# An antibody Fv on a Natronococcus dodecin protein

The binder covered a stretch of β-strands and the neighboring helix on a dodecin domain-containing protein from Natronococcus. That surface mixed acidic and basic side chains with a few nonpolar ones. All structures and binding effects described here came from prediction rather than measurement.

Target sequence: MTAVKVIRVMGTSDESWEDAAHEAFREASQSVDDISGVNVEKWTADVEDGEIIEYKVTTEIAFPVQH

Starting Fv: VH: EVQLVESGGGLVQPGGSLRLSCAASEISISSYLMRWVRQAPGKGLEWVSDINYKGRKKYADSVKGRFSISRDNSKNTMYLQMSDLRAEDTAVYYCARALAIGPYTSDVWGQGTTVTVSS VL: DIQMTQSPASLSASVGDRVTISCQASQDIYDDLNWYQHKPGRAPKLLIFDATSLHTGVPSRFSGSGSGTHFTLTISSLQPEDIATYYCLQIDHYRLTFGGGTKVEIK

This is the structural model for those sequences.
């Protein structure tokens, strides 16, 4: 029986939320194997002086754990 | 073991400048968000500044315009350049590493370096 | 900025007591809350991340609960080495804010 574990990972980008999501996946891939799912928990951006300065995505990354 | 070691604290007069250093071992600081947090005497912890792995810098309002965070990847060292120092900047300054997992959770901290701003 | 209201500011308890510390956020911060232990002259130590996840090497007597705006840190059986000040930290917004701290002492 394979259980699924979920971790929360942030990705960031100077370009876009889409790129930020890919960064979160890449960061998670360095820590875990066989990622089976990515769910976007939220999309946010940091704003300074009327400008978006950083796009941020918090993801939930699912992967199997073996028994 | 991953270690962060702060240095550069000391006694300085109001209006003066100091540069704090945070030297890392067993990790490359270029791969992480790095952070400064301080604690004034008798007070709680206060966030000061972040620099992410792409070099994006962020500052608390209380230090914006006076402090500048940076890093030198060849020396594996982060810096906090403090200018126009005020009495309220007196604190122990900690550096920390933040991980993308647990979104930007600070899991490794240095021992702190003390800055005293006094006439 | 997100205000983090931590209570109590201090407490005294006996060895073996169950201790609960609360933290209230001024807005929804989801699970973006960490708990730290800080002893004078030492580095802050991460205890709990993602509101409820125990950091590696932290004794199992520590646990975190809550989500959204109300969070708690529980020490199921207080030990002498747990004398410290405990801080919650929200990391939902980049202007990070700590709670005011809870000083725990043994009576």
């Amino acid at each position: 029986m394979t259980a699924v574990k979920v971790i929360r990972v942030m990705g960031t980008s100077d370009e876009s939320w889409e790129d930020a999501a890919h960064e979160a996946f890449r960061e998670a891939s360095q820590s875990v194997d066989d990622i089976s799912g990515v769910n976007v928990e939220k999309w946010t951006a940091d704003v300074e002086d009327g400008e978006i300065i950083e796009y941020k995505v918090t993801t939930e990354i699912a992967f199997p754990v073996q028994h | 073991e991953v270690q962060l070691v702060e240095s550069g604290g000391g006694l300085v007069q109001p209006g003066g400048s100091l540069r704090l250093s945070c030297a890392a071992s067993e990790i490359s600081i270029s791969s992480y968000l790095m952070r400064w947090v301080r604690q004034a005497p008798g007070k709680g912890l206060e966030w000061v500044s972040d620099i992410n792995y792409k070099g994006r810098k962020k500052y608390a309002d209380s230090v914006k315009g006076r402090f500048s965070i940076s890093r030198d990847n060849s020396k594996n060292t982060m810096y906090l350049q403090m200018s126009d120092l005020r009495a309220e900047d007196t604190a122990v300054y900690y550096c920390a590493r933040a991980l993308a997992i647990g979104p930007y959770t600070s899991d490794v901290w240095g021992q702190g370096t003390t800055v005293t701003v006094s006439s | 900025d997100i205000q983090m209201t931590q209570s109590p500011a201090s407490l005294s308890a006996s060895v073996g007591d169950r201790v609960t510390i609360s933290c209230q956020a001024s807005q929804d911060i989801y699970d973006d809350l960490n708990w730290y232990q800080h002893k004078p002259g030492r580095a802050p130590k991460l205890l709990i991340f993602d509101a409820t996840s125990l950091h590696t090497g932290v004794p199992s007597r520590f646990s975190g609960s809550g989500s959204g705006t109300h969070f708690t840190l529980t020490i199921s059986s207080l030990q002498p080495e747990d004398i410290a000040t405990y801080y919650c930290l929200q990391i939902d917004h980049y202007r990070l804010t700590f709670g005011g701290g809870t000083k725990v002492e043994i009576k």

Binder residues carry H: for the heavy chain or L: for the light chain, and target residues have no prefix. Numbering is sequential along each chain.

In the starting model, CDR-H3 lay along the target strand bearing R8 and M10. Light-chain aspartates met R8 and K42, while basic heavy-chain residues reached D14, D46, E48 and E54. Each round applied one or two swaps to the best design so far, called the reference.

## The flanking loops: CDR-L1, CDR-L3 and CDR-H2

Round 1 combined L:Y30K and L:D92Y, and predicted binding worsened. L:Y30 had rested against K42, and L:D92 had formed a salt bridge with it. The variant could not be placed reliably, so its new contacts were unknown. Adding a positive charge near K42 while removing a negative one plausibly made that lysine harder to accommodate. The reference stood.

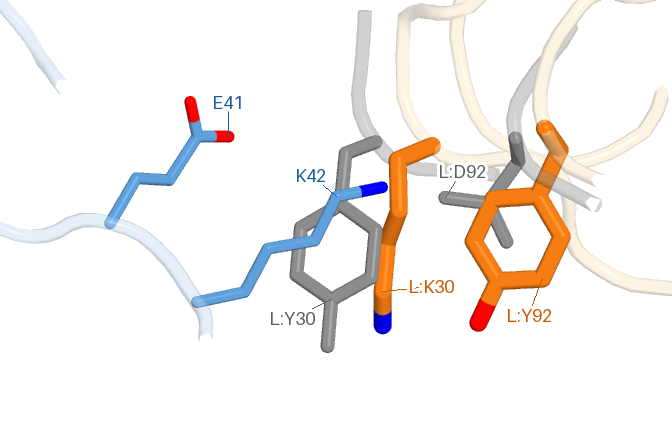
L:Y30K and L:D92Y near target E41 and K42, with old side chains gray, new ones orange and target residues blue. Throughout, dashed lines are the polar contacts of just the one model drawn; the discussion ignores those that don't recur across predictions.

In round 2, H:Y53H with L:Y94N was predicted to reduce affinity relative to the reference. H:Y53 had hydrogen-bonded to E23 on the helix, while L:Y94 had leaned on D46 and hydrogen-bonded to E48. No dependable pose emerged. Both replacements were shorter and may have lacked the tyrosines' reach and surface, and neither was kept.

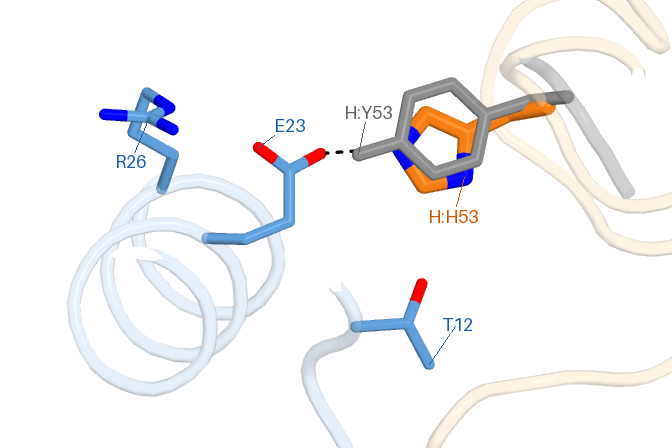
H:Y53H beside target T12, E23 and R26.

With H:R56P and L:I91V in place for round 3, modelled binding was stronger than for the reference. H:R56 had formed a salt bridge with D14, touched I53 and hydrogen-bonded to its backbone. Proline simply nestled against I53 and E54, and the hydrogen bond from H:N52 to E54 disappeared. Neither isoleucine nor valine at L:91 made steady target contact. These contacts did not explain the gain, but the pair became the new reference.

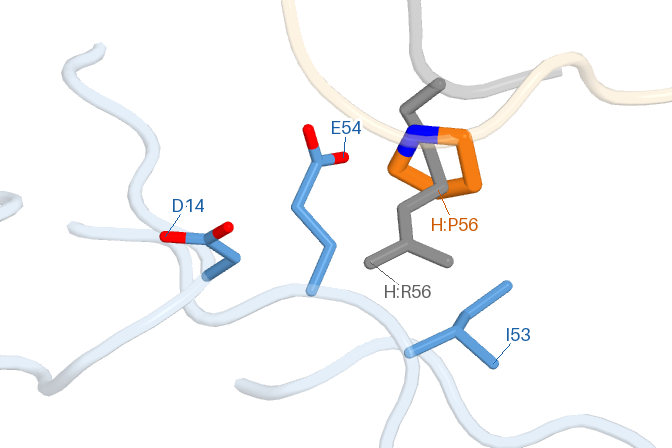
H:R56P with target D14, I53 and E54.

## Around R8 and M10

Round 4 tested H:I101P with L:Y30N, and the computed verdict was strongly detrimental. H:I101 had made a hydrophobic contact with I7, and L:Y30 had lain against K42. The variant found no trustworthy placement. Proline could have distorted the CDR-H3 backbone where it paired with the target strand, and asparagine offered less surface than tyrosine. Both swaps were dropped.

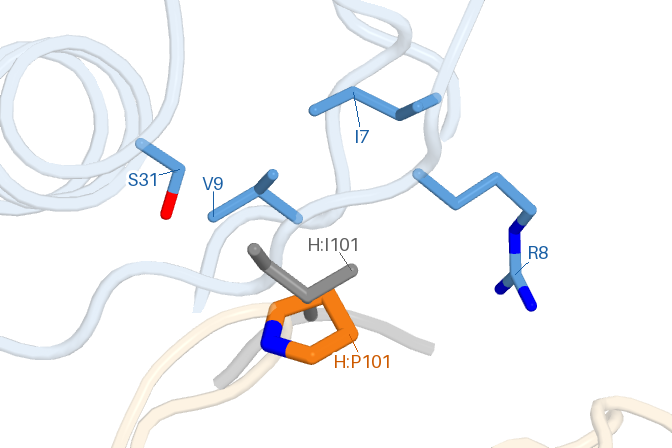
H:I101P among target I7, R8, V9 and S31.

Round 5 brought L:D32Y and L:Y94V, and predicted binding worsened sharply. L:D32 had formed salt bridges with R8 and K42, despite sitting near the like-charged E41, and L:Y94 had covered D46. The new pose was too uncertain to read. Losing the acid between those basic residues was a plausible cause, though the smaller valine could have contributed. The reference was unchanged.

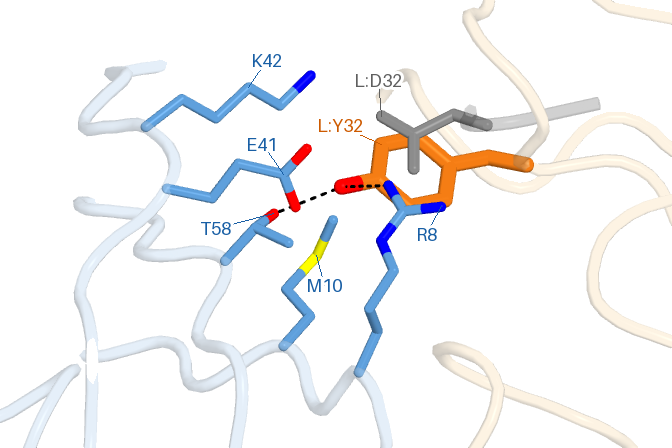
L:D32Y with target R8, M10, E41, K42 and T58.

In round 6, H:Y104K with L:D50E was predicted to reduce affinity greatly. H:Y104 had pressed against M10, and L:D50 had touched R8 and formed a salt bridge with it. No reliable complex was obtained. Lysine is a poor substitute for an aromatic ring beside methionine, and glutamate kept the charge but changed its reach. Either could have mattered, and both were discarded.

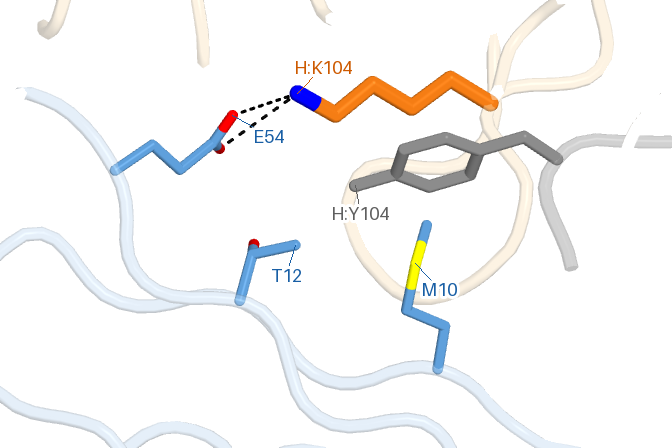
H:Y104K near target M10, T12 and E54.

With L:D31N and L:D32K in place for round 7, computed binding was far weaker than for the reference. L:D31 had touched R8, next to the salt bridges from L:D32 to R8 and K42. The binder's position again became uncertain. Neutralizing one acid and reversing the other probably set the loop against this basic patch. That reading fitted round 5, although neither round isolated L:32. The reference stayed.

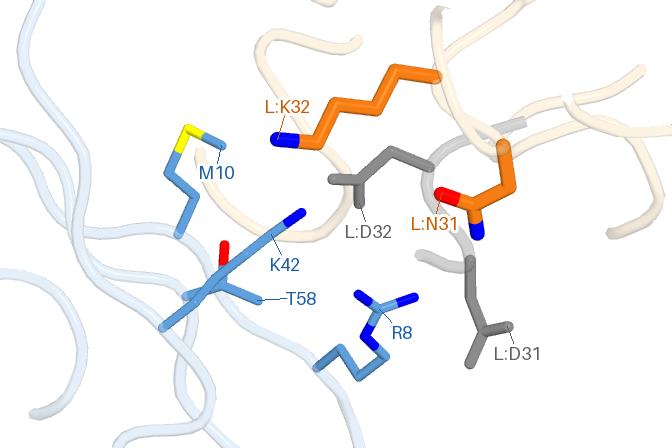
L:D31N and L:D32K facing target R8, M10, K42 and T58.

Round 8 paired H:P56R, restoring the original arginine, with L:D50Y, and the predicted effect was beneficial. Where proline had rested on I53 and E54, arginine now hydrogen-bonded to T12 and formed salt bridges with D14 and E54. L:Y50 gave up the aspartate's salt bridge but lay against R8 and T58, showing that R8 did not need an acid at this position.

The whole pose also shifted. H:S31 gained a hydrogen bond to Q30, and H:Y53 traded its hydrogen bond to E23 for packing against E23 and R26. The salt bridges from H:K58 to D46 and from H:K64 to E48 were lost. Neither swap could be credited alone, and both entered the reference alongside L:V91.

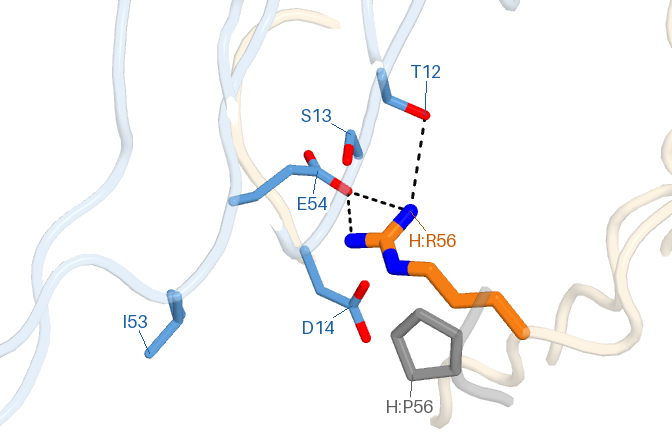
H:P56R with target T12, S13, D14, I53 and E54, with the old binder laid onto the new pose.

## CDR-H3 between strand and helix

Round 9 made the single swap H:L99F, and modelled binding worsened greatly. Leucine had only grazed E27, so lost contact hardly explained the result, and the variant gave no interpretable pose. A rigid ring may have crowded the loop or the adjacent helix. Leucine was retained.

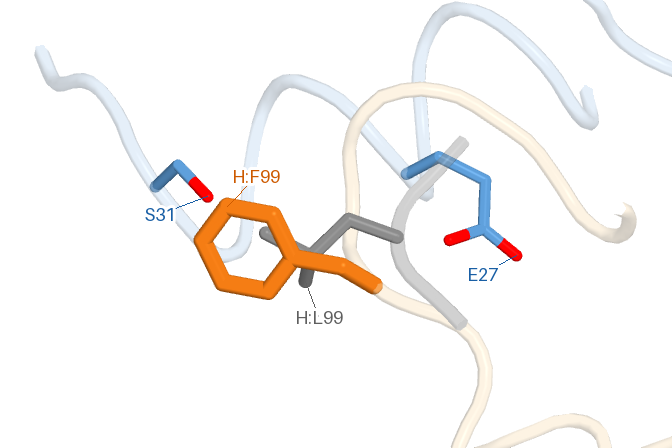
H:L99F beside target E27 and S31.

In round 10, H:P103G was predicted to enhance affinity over the reference. Proline had sat against M10, whereas glycine merely brushed it. Elsewhere, H:Y32 gained contact with E27, and H:R56 lost its salt bridge to D14. Since direct contact at H:103 shrank, the benefit may have come from backbone freedom that let the loop settle. Glycine joined the reference.

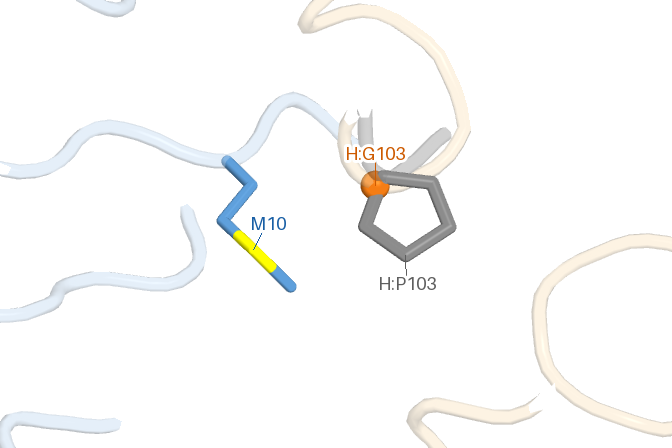
H:P103G next to target M10.

With H:L99R in place for round 11, predicted binding was about the same as for the reference, which was kept. Leucine had skimmed E27, and arginine only skimmed E27 and S31, forming no salt bridge. Size alone therefore could not explain round 9. A flexible chain perhaps found room where a ring could not.

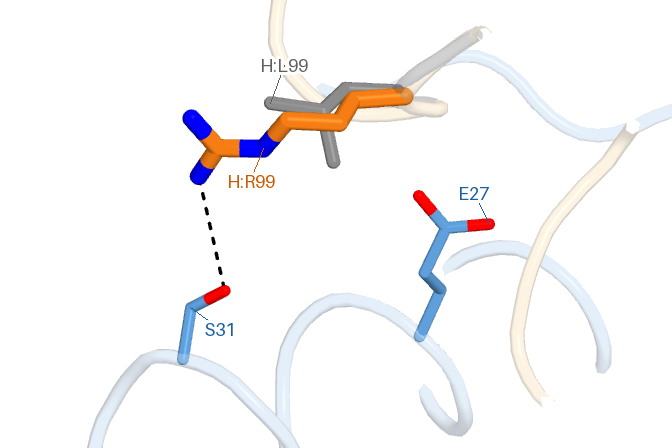
H:L99R beside target E27 and S31.

Round 12 tested H:L99A with H:A100E, and the computed verdict was strongly detrimental. Position H:99 lost its faint contact with E27. H:A100 had sat against E27, with its backbone hydrogen-bonded to that residue and to the backbone of M10. Glutamate kept the M10 bond but lost the one to E27, and it pressed its negative charge close to E23 and E27.

The pose shifted, breaking the hydrogen bonds from H:S31 to R26 and Q30. CDR-H2 regained polar contacts with D14, E23 and E54, evidently without compensating. Charge repulsion was a likely contributor, and the pair was set aside.

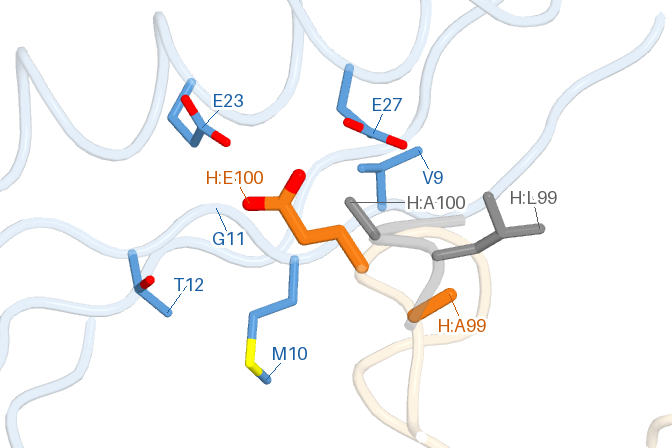
H:L99A and H:A100E with target V9, M10, G11, T12, E23 and E27.

Round 13 introduced H:L99S and H:A100L, and predicted binding worsened markedly. Serine grazed E27 as leucine had. H:L100 kept the M10 backbone bond and touched E27, but no longer hydrogen-bonded to it. H:Y32 lost contact with E27, while H:Y104 lost contact with G11 and its hydrogen bond to the M10 backbone. Together with round 12, this suggested limited room at H:100, though both rounds also shortened H:99. The reference remained.

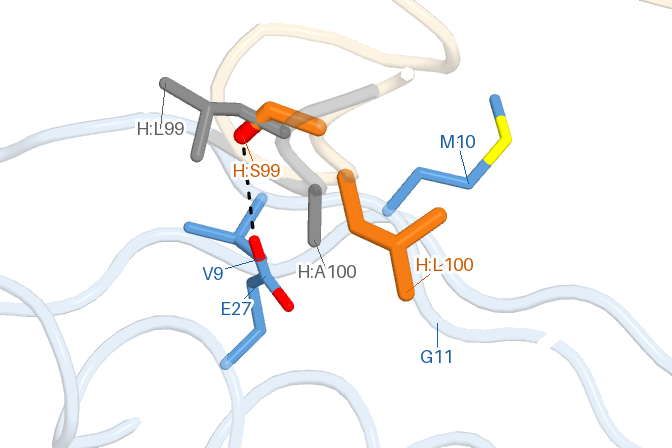
H:L99S and H:A100L with target V9, M10, G11 and E27.

## CDR-L3 beside D46 and E48

In round 14, L:R95Y was predicted to preserve affinity. Arginine's salt bridge with E48 gave way to a hydrogen bond and close contact from tyrosine. The interactions apparently served about equally well, and the reference kept arginine.

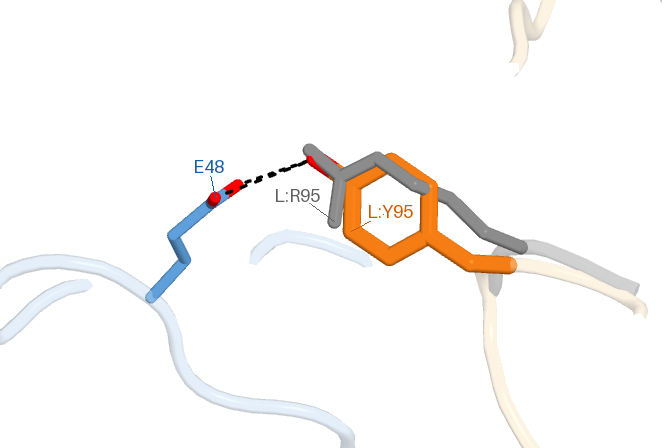
L:R95Y beside target E48.

With L:H93R in place for round 15, modelled binding was about the same as for the reference. Histidine had rested against D46, and arginine kept that contact while adding a salt bridge. The cost of shedding water and ordering a long side chain may have offset the attraction. The swap was not adopted.

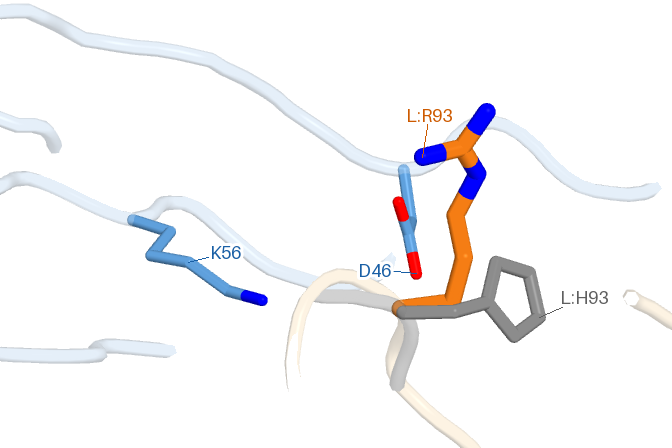
L:H93R near target D46 and K56.

## The whole interface

The best design was the round 10 reference, carrying H:P103G, L:D50Y and L:I91V. It had a confidently modelled interface and was predicted to bind far better than the starting Fv.

Final Fv: VH: EVQLVESGGGLVQPGGSLRLSCAASEISISSYLMRWVRQAPGKGLEWVSDINYKGRKKYADSVKGRFSISRDNSKNTMYLQMSDLRAEDTAVYYCARALAIGGYTSDVWGQGTTVTVSS VL: DIQMTQSPASLSASVGDRVTISCQASQDIYDDLNWYQHKPGRAPKLLIFYATSLHTGVPSRFSGSGSGTHFTLTISSLQPEDIATYYCLQVDHYRLTFGGGTKVEIK

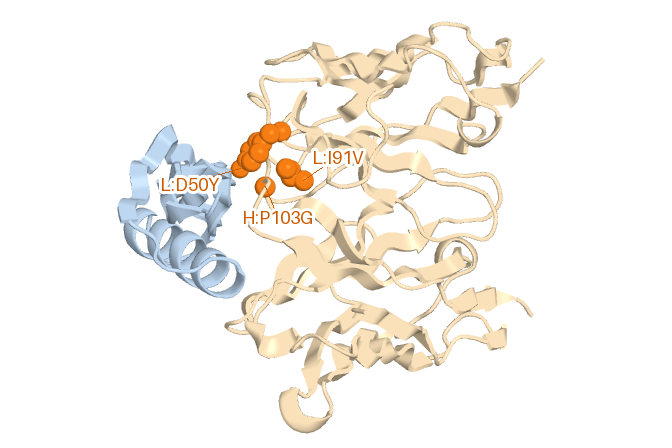
The final complex, with the target pale blue, the binder pale orange and side chains that differ from the start as orange spheres.

The predictions favored a CDR-H3 whose backbone paired with R8 and M10 through H:G102 and H:A100. Around that core they favored leucine or arginine at H:99, a small residue at H:100, hydrophobic H:I101 against I7 and V9, and glycine at H:103. Tyrosines at H:53, H:104, L:30, L:50 and L:94 supplied broad contact, although none was tested alone.

The preferred model also matched charges locally. L:D31, L:D32 and L:D92 met R8, K42 and K56 respectively, while H:K54 met D19, and H:R56 and H:K58 met E54.

The predictions argued against phenylalanine at H:99 and, on the evidence of paired swaps, against acid or bulk at H:100, proline at H:101 and positive charge facing R8 or K42. Adding a salt bridge to D46 brought no predicted advantage.